The starting design is a 68-residue minibinder aimed at the protein component of ribonuclease P from Pseudomonadota.

Target sequence: MVISKKIYHSSYSSIFFDDDSPDLKLKIVVKKKDYSLAVQRNKIKRWIREIFNKNLLNNGYVVVVRSGFLETGFKNISSDFQTALDNFVKGR

Starting binder: GYTKEERKIIEKALRILKERSKSGKGAERYENQFDFLYDVFETADTKESIQMAMDFARNFLEKVRREQ

The two are predicted to dock like this:
């Protein structure tokens, strides 16, 4: 894994891209201490997968999730991520 | 968590990445790599996520060693 880009950064999440590992599936890093319930972590992963699947994106991305993610809400996160992903894909 | 030796490896990688991100060729890429390793290191508390941080740090330090 050789990270080439930081696509997105906010208080609640970051998105990185590794263009040297085309086989790298989307990875989602969630701290169990921040989200101790499996249902919380599964919800986070489902929201992120939905955003990336909608954009036909899967490989090379790593999403780091911090506290405040669920509280921000799907609609706001989807908008924030969409803007960042659009800019990154266009600039490639 | 991380073992004492694993923390030393991560901290060494972060120190070198920070130094390289300050100026010179590729500084922006090293800054992105620093941000990634820092974020994953601070977040990782599962075997899988700790392994991700360790693999990244070890691979980076091996590249540094080969440059010398």

The binder lays its second helix across the target's strands. Binder Phe36 sits against target Met1, Ile3, Phe16 and Val62, while Met52 and Phe56 from the third helix also meet the target's N-terminus. Binder Arg29, Asp35 and Asp39 form salt bridges with target Asp19, Lys6 and Arg66, respectively, and the loop after the second helix lies along target Lys31 to Lys33.

All structures here, and all verdicts on whether binding rises, falls or holds, come from computation and not from measurement. Each round makes substitutions in the baseline, meaning the best binder so far.

## Round 1: Asp45Gln, Met52Glu and Lys63Asp

The form carrying Asp45Gln, Met52Glu and Lys63Asp is predicted to grip the target far less tightly. In the baseline, Asp45 hydrogen bonds to the backbone of target Lys32 and Lys33, Met52 rests on target Met1, Lys27 and Val29, and Lys63 only grazes target Val2. Removing the loop's carboxylate or putting a charge against hydrophobic residues could each be costly. However, the variant has no reliable modelled placement, and the three effects cannot be separated.

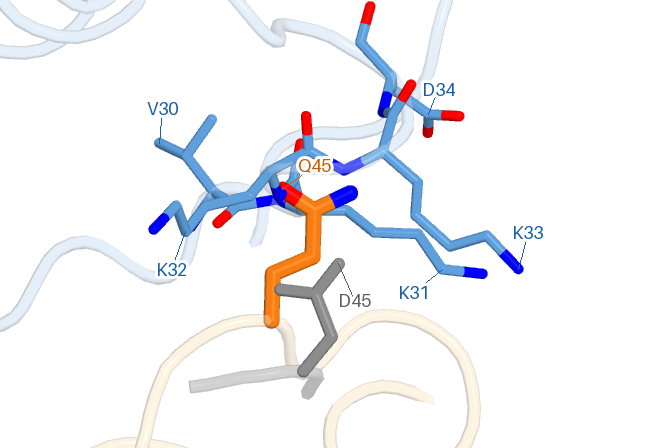
Asp45Gln near target Lys31, Lys32 and Lys33, with the variant laid onto the earlier pose (old side chain gray, new one orange, target residues blue). Throughout, dashed lines are the polar contacts of just the one model drawn; the text follows the consensus of the predictions, so the two can differ.

## Round 2: Asp39Leu

Adding Asp39Leu to the binder should make binding weaker. Leucine keeps the packing on target Phe16 and Val64, but cannot replace aspartate's hydrogen bond to target Ser14 or its salt bridge with Arg66. Nearby, binder Asp35 stops packing on target Lys6 and Phe16, and binder Glu42 loses its backbone hydrogen bond to target Lys31. The site seems to need a polar partner despite its hydrophobic neighbors, so Asp39 stays.

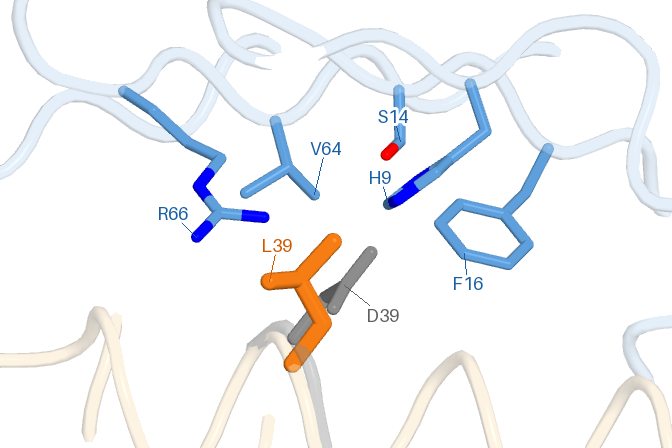
Asp39Leu with target Ser14, Phe16, Val64 and Arg66.

## Round 3: Asn59Ser

One would expect the Asn59Ser variant to bind about as tightly as the baseline. Asparagine only brushes target Met1, and the shorter serine makes no lasting contact. There is apparently little to lose at this edge position, and the baseline is unchanged.

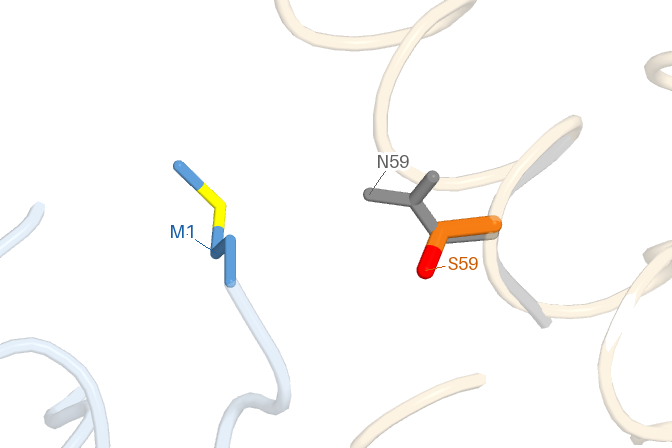
Asn59Ser beside target Met1.

## Round 4: Asn32Val

Asn32Val gives a better binder in the prediction and becomes the baseline. Asparagine hydrogen bonds to the backbone of target Ser4 and leans on Lys5, whereas valine keeps only the Lys5 contact. The contacts alone do not explain the gain. Possibly the hydrogen bond does little to repay the cost of pulling an amide out of water, while valine suits the hydrocarbon stretch of the lysine.

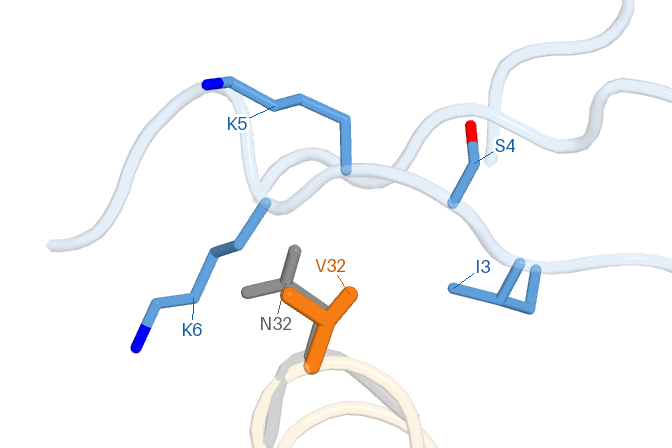
Asn32Val alongside target Ile3, Ser4, Lys5 and Lys6.

## Round 5: Thr46Ala

With Thr46Ala in place, the binder is predicted to underperform the baseline. This loop threonine lies against target Lys32, which alanine can hardly reach. Even a small patch of packing on a lysine seems to count here, and Thr46 is retained.

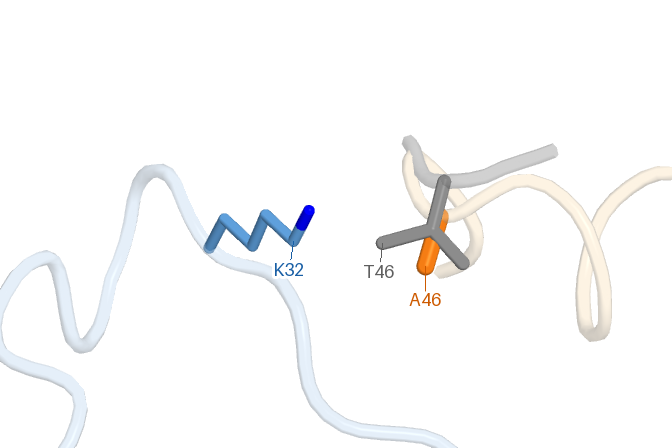
Thr46Ala next to target Lys32.

## Round 6: Asp35Trp, Asp39Tyr and Val40Ile

The form combining Asp35Trp, Asp39Tyr and Val40Ile grips the target less tightly in the model. Trp35 gives up the salt bridge with target Lys6 and, for all its size, only skims Lys6 and Phe16. Tyr39 packs on target His9 and Arg66 and hydrogen bonds to His9, but loses the Ser14 bond and the Arg66 salt bridge. Ile40 gains packing on target Val29, and binder Gln33 hydrogen bonds to the backbone of target Ile3.

Those gains probably fail to cover the removal of two acids from a basic surface, though no single substitution can be blamed. None is kept.

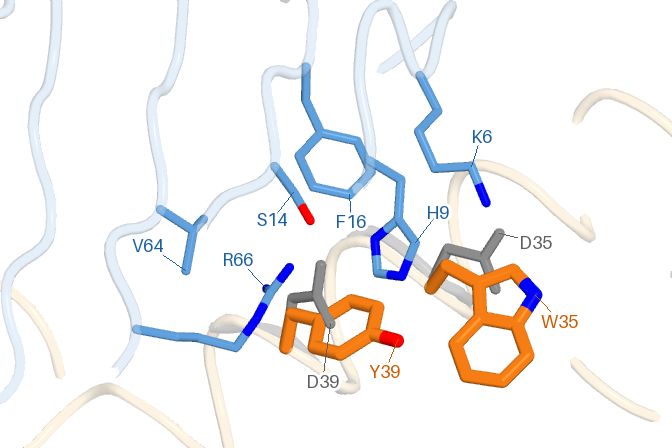
Asp39Tyr and Asp35Trp among target Lys6, His9, Ser14, Phe16 and Arg66.

## Round 7: Thr43Val

Putting Thr43Val into the binder should tighten binding, and it is carried forward. Valine has nearly the shape of threonine, with a methyl in place of the hydroxyl. It still sits on target Val29 and Val64, a nonpolar surface that probably prefers the methyl. Binder Val32 also picks up target Ile3. The predicted gain comes despite the loss of two contacts with target Lys31: packing from position 43 and the backbone hydrogen bond from binder Glu42.

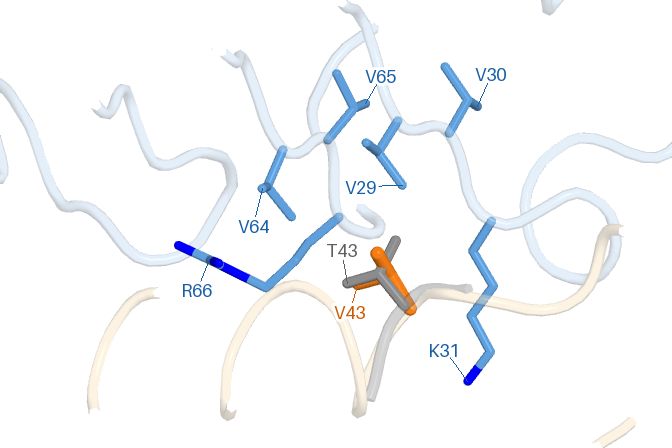
Thr43Val with target Val29, Val30, Lys31 and Val64.

## Round 8: Asp35Tyr, Phe36Glu and Phe56Glu

Compared with the baseline, one would expect the Asp35Tyr, Phe36Glu and Phe56Glu variant to bind much more weakly. The binder adopts a different pose. Glu36 leaves the hydrophobic patch for target Val29 and Lys31, and Glu56 has no persistent partner. Tyr35 loses the Lys6 salt bridge, packing instead on target Phe16 and Val62 and hydrogen bonding to Ser4 and Asp18. Replacing both rings over target Met1 and Ile3 with charges plausibly unseats the binder, but this round does not isolate that effect. The set is discarded.

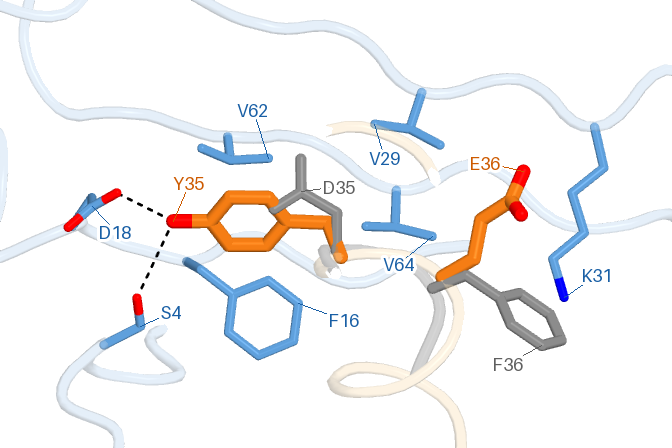
Asp35Tyr and Phe36Glu near target Ser4, Phe16, Asp18, Val29 and Lys31, with the old binder laid onto the new pose.

## Round 9: Glu31Lys, Val32His and Glu42Pro

Glu31Lys, Val32His and Glu42Pro together yield a better predicted binder, and all three enter the baseline. His32 trades valine's contact with target Ile3 for Ser4, stays on Lys5, and hydrogen bonds to the backbone of Lys6. Position 31 has no stable target contact before or after, and Pro42 only grazes target Lys31.

Elsewhere, binder Val43 now packs on target Lys31. Binder Asp39 switches its salt bridge from target Arg66 to Lys6, while Asp35 loses its own bridge to that lysine. Histidine's combination of packing and hydrogen bonding is an appealing explanation, but the credit belongs to the group.

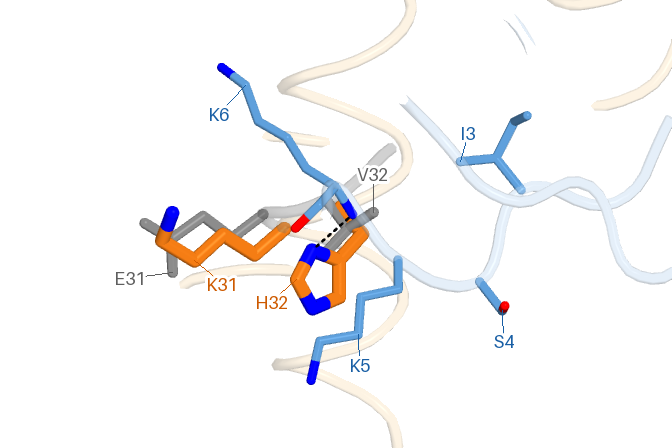
Val32His and Glu31Lys, shown with target Ile3, Ser4, Lys5 and Lys6.

## Round 10: Pro42Tyr

Once Pro42Tyr is in place, the modelled binder falls short of the baseline. Neither residue does more than brush target Lys31, so direct contact does not account for it. The salt bridges revert, binder Asp35 to target Lys6 and Asp39 to Arg66, and binder Val43 comes off target Lys31. Proline, which stays, may act by shaping the end of the helix and positioning its neighbors.

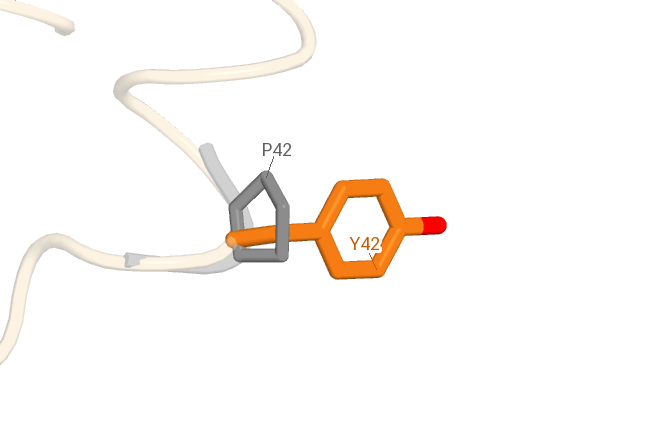
Pro42Tyr, with no target residue near enough to be drawn.

## Round 11: Val43Met

The Val43Met form is computed to hold the target far less tightly. Baseline Val43 nestles against target Val29, Val30, Lys31 and Val64. Methionine keeps the last two but leaves Val29 and Val30 and extends to Arg66, while the salt bridge to target Lys6 passes from binder Asp39 to Asp35. The long side chain probably cannot fit where valine does, so it is not adopted.

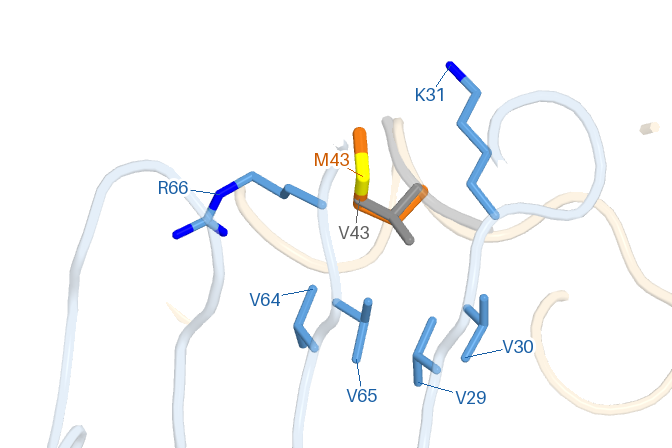
Val43Met amid target Val29, Val30, Lys31, Val64 and Arg66.

## Round 12: Phe56Asn

Introducing Phe56Asn should weaken binding greatly. Phenylalanine covers target Met1 and Ile3, whereas the small, polar asparagine just skims Val2. The disturbance spreads to the second helix, where Arg29 loses its salt bridge with target Asp19 and His32 loses its bond to the Lys6 backbone. This suggests that the ring, which is retained, helps hold that whole end of the interface in register.

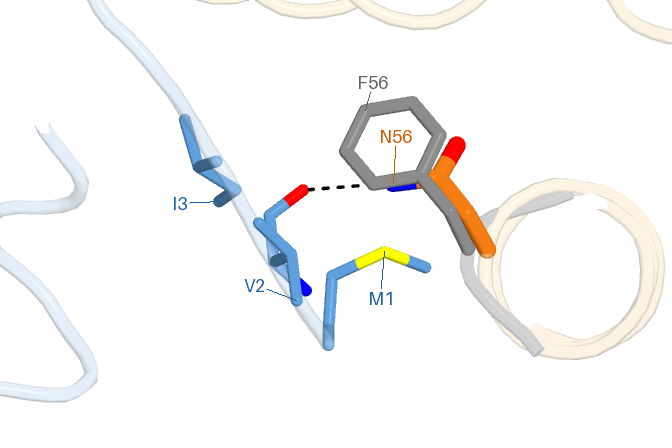
Phe56Asn by target Met1, Val2 and Ile3.

## Round 13: Val43Ile

One would expect Val43Ile to bind more weakly than the baseline. Isoleucine adds just one carbon, yet like methionine it leaves target Val29 and Val30 and packs on Lys31, Val64 and Arg66. Taken with threonine and methionine, this points to a site that wants a nonpolar side chain no bigger than valine. Val43 remains.

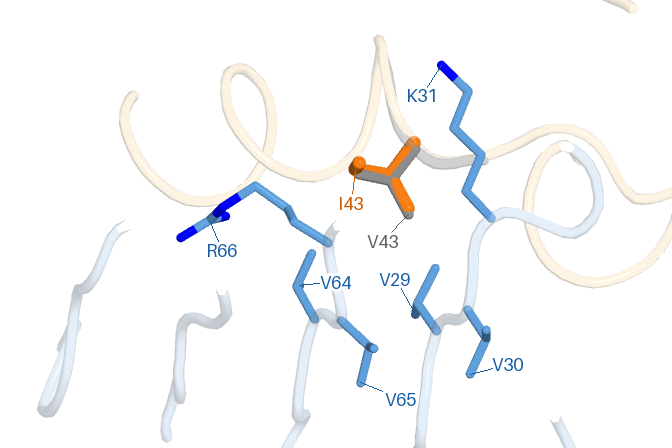
Val43Ile with target Val29, Val30, Lys31, Val64 and Arg66.

## Round 14: Gln33Ile

Gln33Ile makes a much worse binder by prediction and is dropped. In the current baseline, glutamine both packs on target Ile3 and hydrogen bonds to its backbone, while isoleucine can only pack. Binder Arg29 shifts its salt bridge from target Asp19 to Asp20, and both it and His32 come off target Ser4. The amide likely helps align the helix with the target's N-terminal segment.

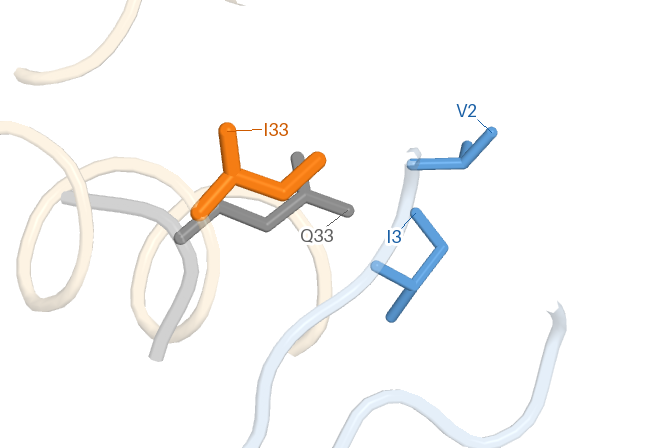
Gln33Ile beside target Val2 and Ile3.

## Round 15: Phe36Leu

With Phe36Leu, the binder is predicted to fall far behind the baseline. The ring spans target Met1, Ile3, Phe16 and Val62, but leucine reaches only Phe16. Binder Met52 also loses target Met1, and binder Asp35 stops packing on target Lys6. New polar contacts, including binder Gln33 to target Asp20 and binder Glu48 to target Lys45, do not compensate. Hydrophobicity alone seems insufficient without the breadth of the ring, so Phe36 stays.

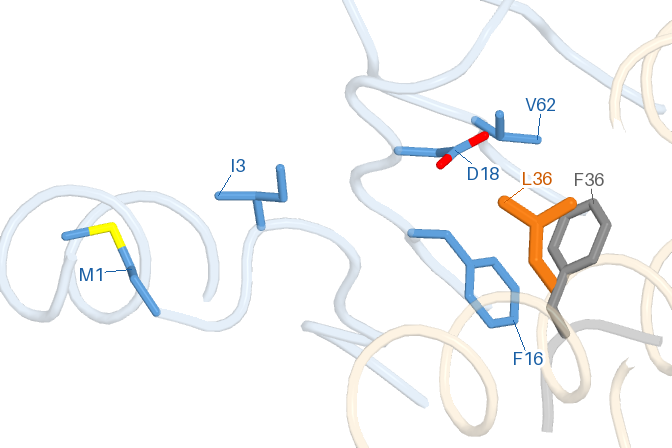
Phe36Leu with target Met1, Ile3, Phe16 and Val62.

## Round 16: Met52Phe

The Met52Phe form is predicted to grip the target about as tightly as the baseline. Phenylalanine preserves the packing on target Met1, Lys27 and Val29 and adds Val62. This site appears to accept either large hydrophobic residue, but the extra contact brings no clear benefit and Met52 is kept.

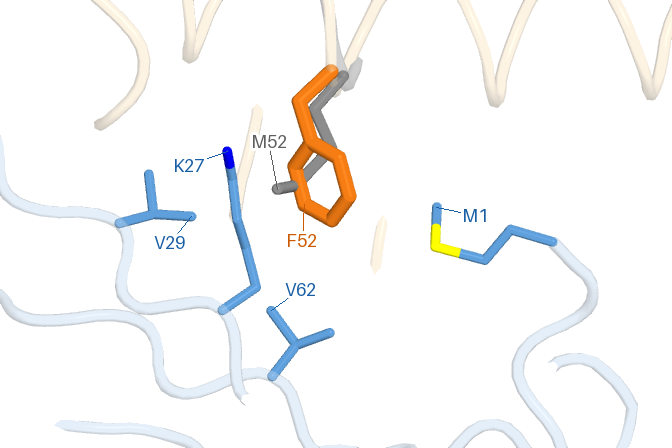
Met52Phe against target Met1, Lys27, Val29 and Val62.

## Round 17: Arg29Lys

Adding Arg29Lys should leave binding essentially unchanged. Arginine lies on target Ser4 and forms a salt bridge with Asp19, while lysine does neither and only glances off Ile3. The bridge therefore seems to contribute little, perhaps because water competes well for both charges. Its loss in rounds 12 and 14 may be more symptom than cause. The baseline keeps Arg29.

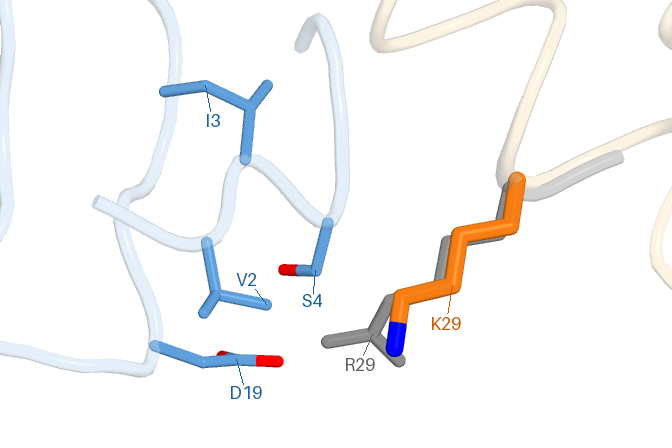
Arg29Lys near target Ile3, Ser4 and Asp19.

## Round 18: Asp45Thr

Relative to the baseline, one would expect the Asp45Thr variant to bind more weakly. Aspartate packs on target Lys31 and Lys32 and hydrogen bonds to the backbone of Lys32 and Lys33. Threonine retains only the bond to Lys32, and binder Met52 slips off target Val29. A carboxylate can accept hydrogen bonds from neighboring backbone amides and complements the run of lysines, which probably explains its advantage.

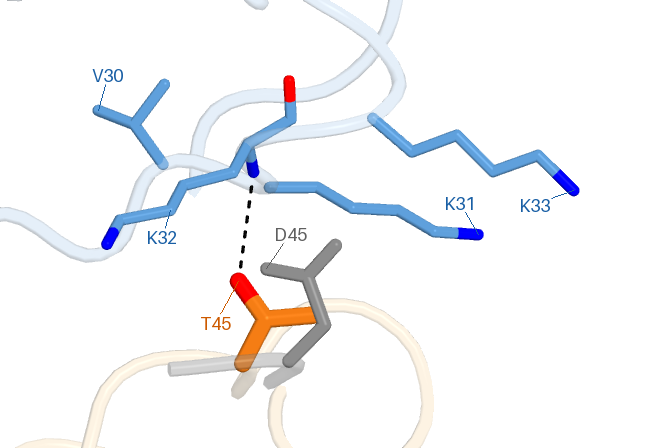
Asp45Thr alongside target Lys31, Lys32 and Lys33.

## The resulting design and what the target wants

The best design is the one from round 9, which differs from the start by Glu31Lys, Asn32His, Glu42Pro and Thr43Val. It is predicted to bind far better than the starting binder, and its interface is modelled with confidence.

Final binder: GYTKEERKIIEKALRILKERSKSGKGAERYKHQFDFLYDVFPVADTKESIQMAMDFARNFLEKVRREQ

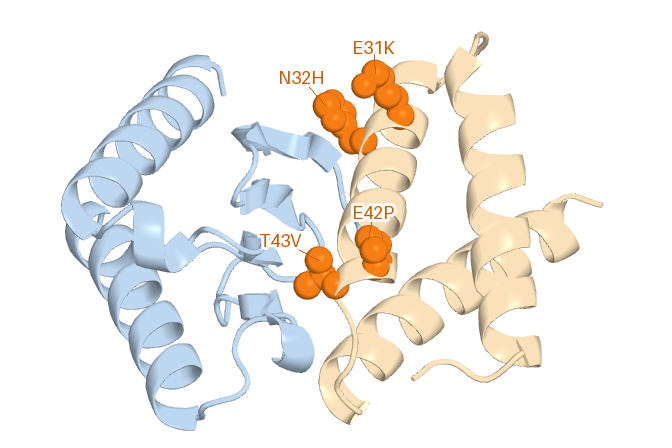
The whole final complex, with the target pale blue, the binder pale orange and the side chains that differ from the start as orange spheres.

The predictions favor a hydrophobic center with closely matched side chains. Binder Phe36 and Phe56 cover target Met1 and Ile3, with Phe36 also reaching Phe16 and Val62. Position 43 does best with a small, nonpolar valine against target Val29 and Val64, while position 52 accepts methionine or phenylalanine.

Around that center, they favor polar groups that meet the target's backbone or its basic surface: binder Gln33 at target Ile3, Asp39 at Ser14 and Lys6, and Asp45 at Lys32 and Lys33, with Thr46 packing beside it. His32 and Pro42 belong to the best combination, although the advantage of histidine is never tested alone. Positions 29 and 59 tolerate the conservative substitutions tried.

The changes to avoid, according to these predictions, are replacing either central phenylalanine with something smaller or charged, enlarging Val43, trimming Thr46, and giving up the hydrogen bonds of Gln33, Asp39 or Asp45.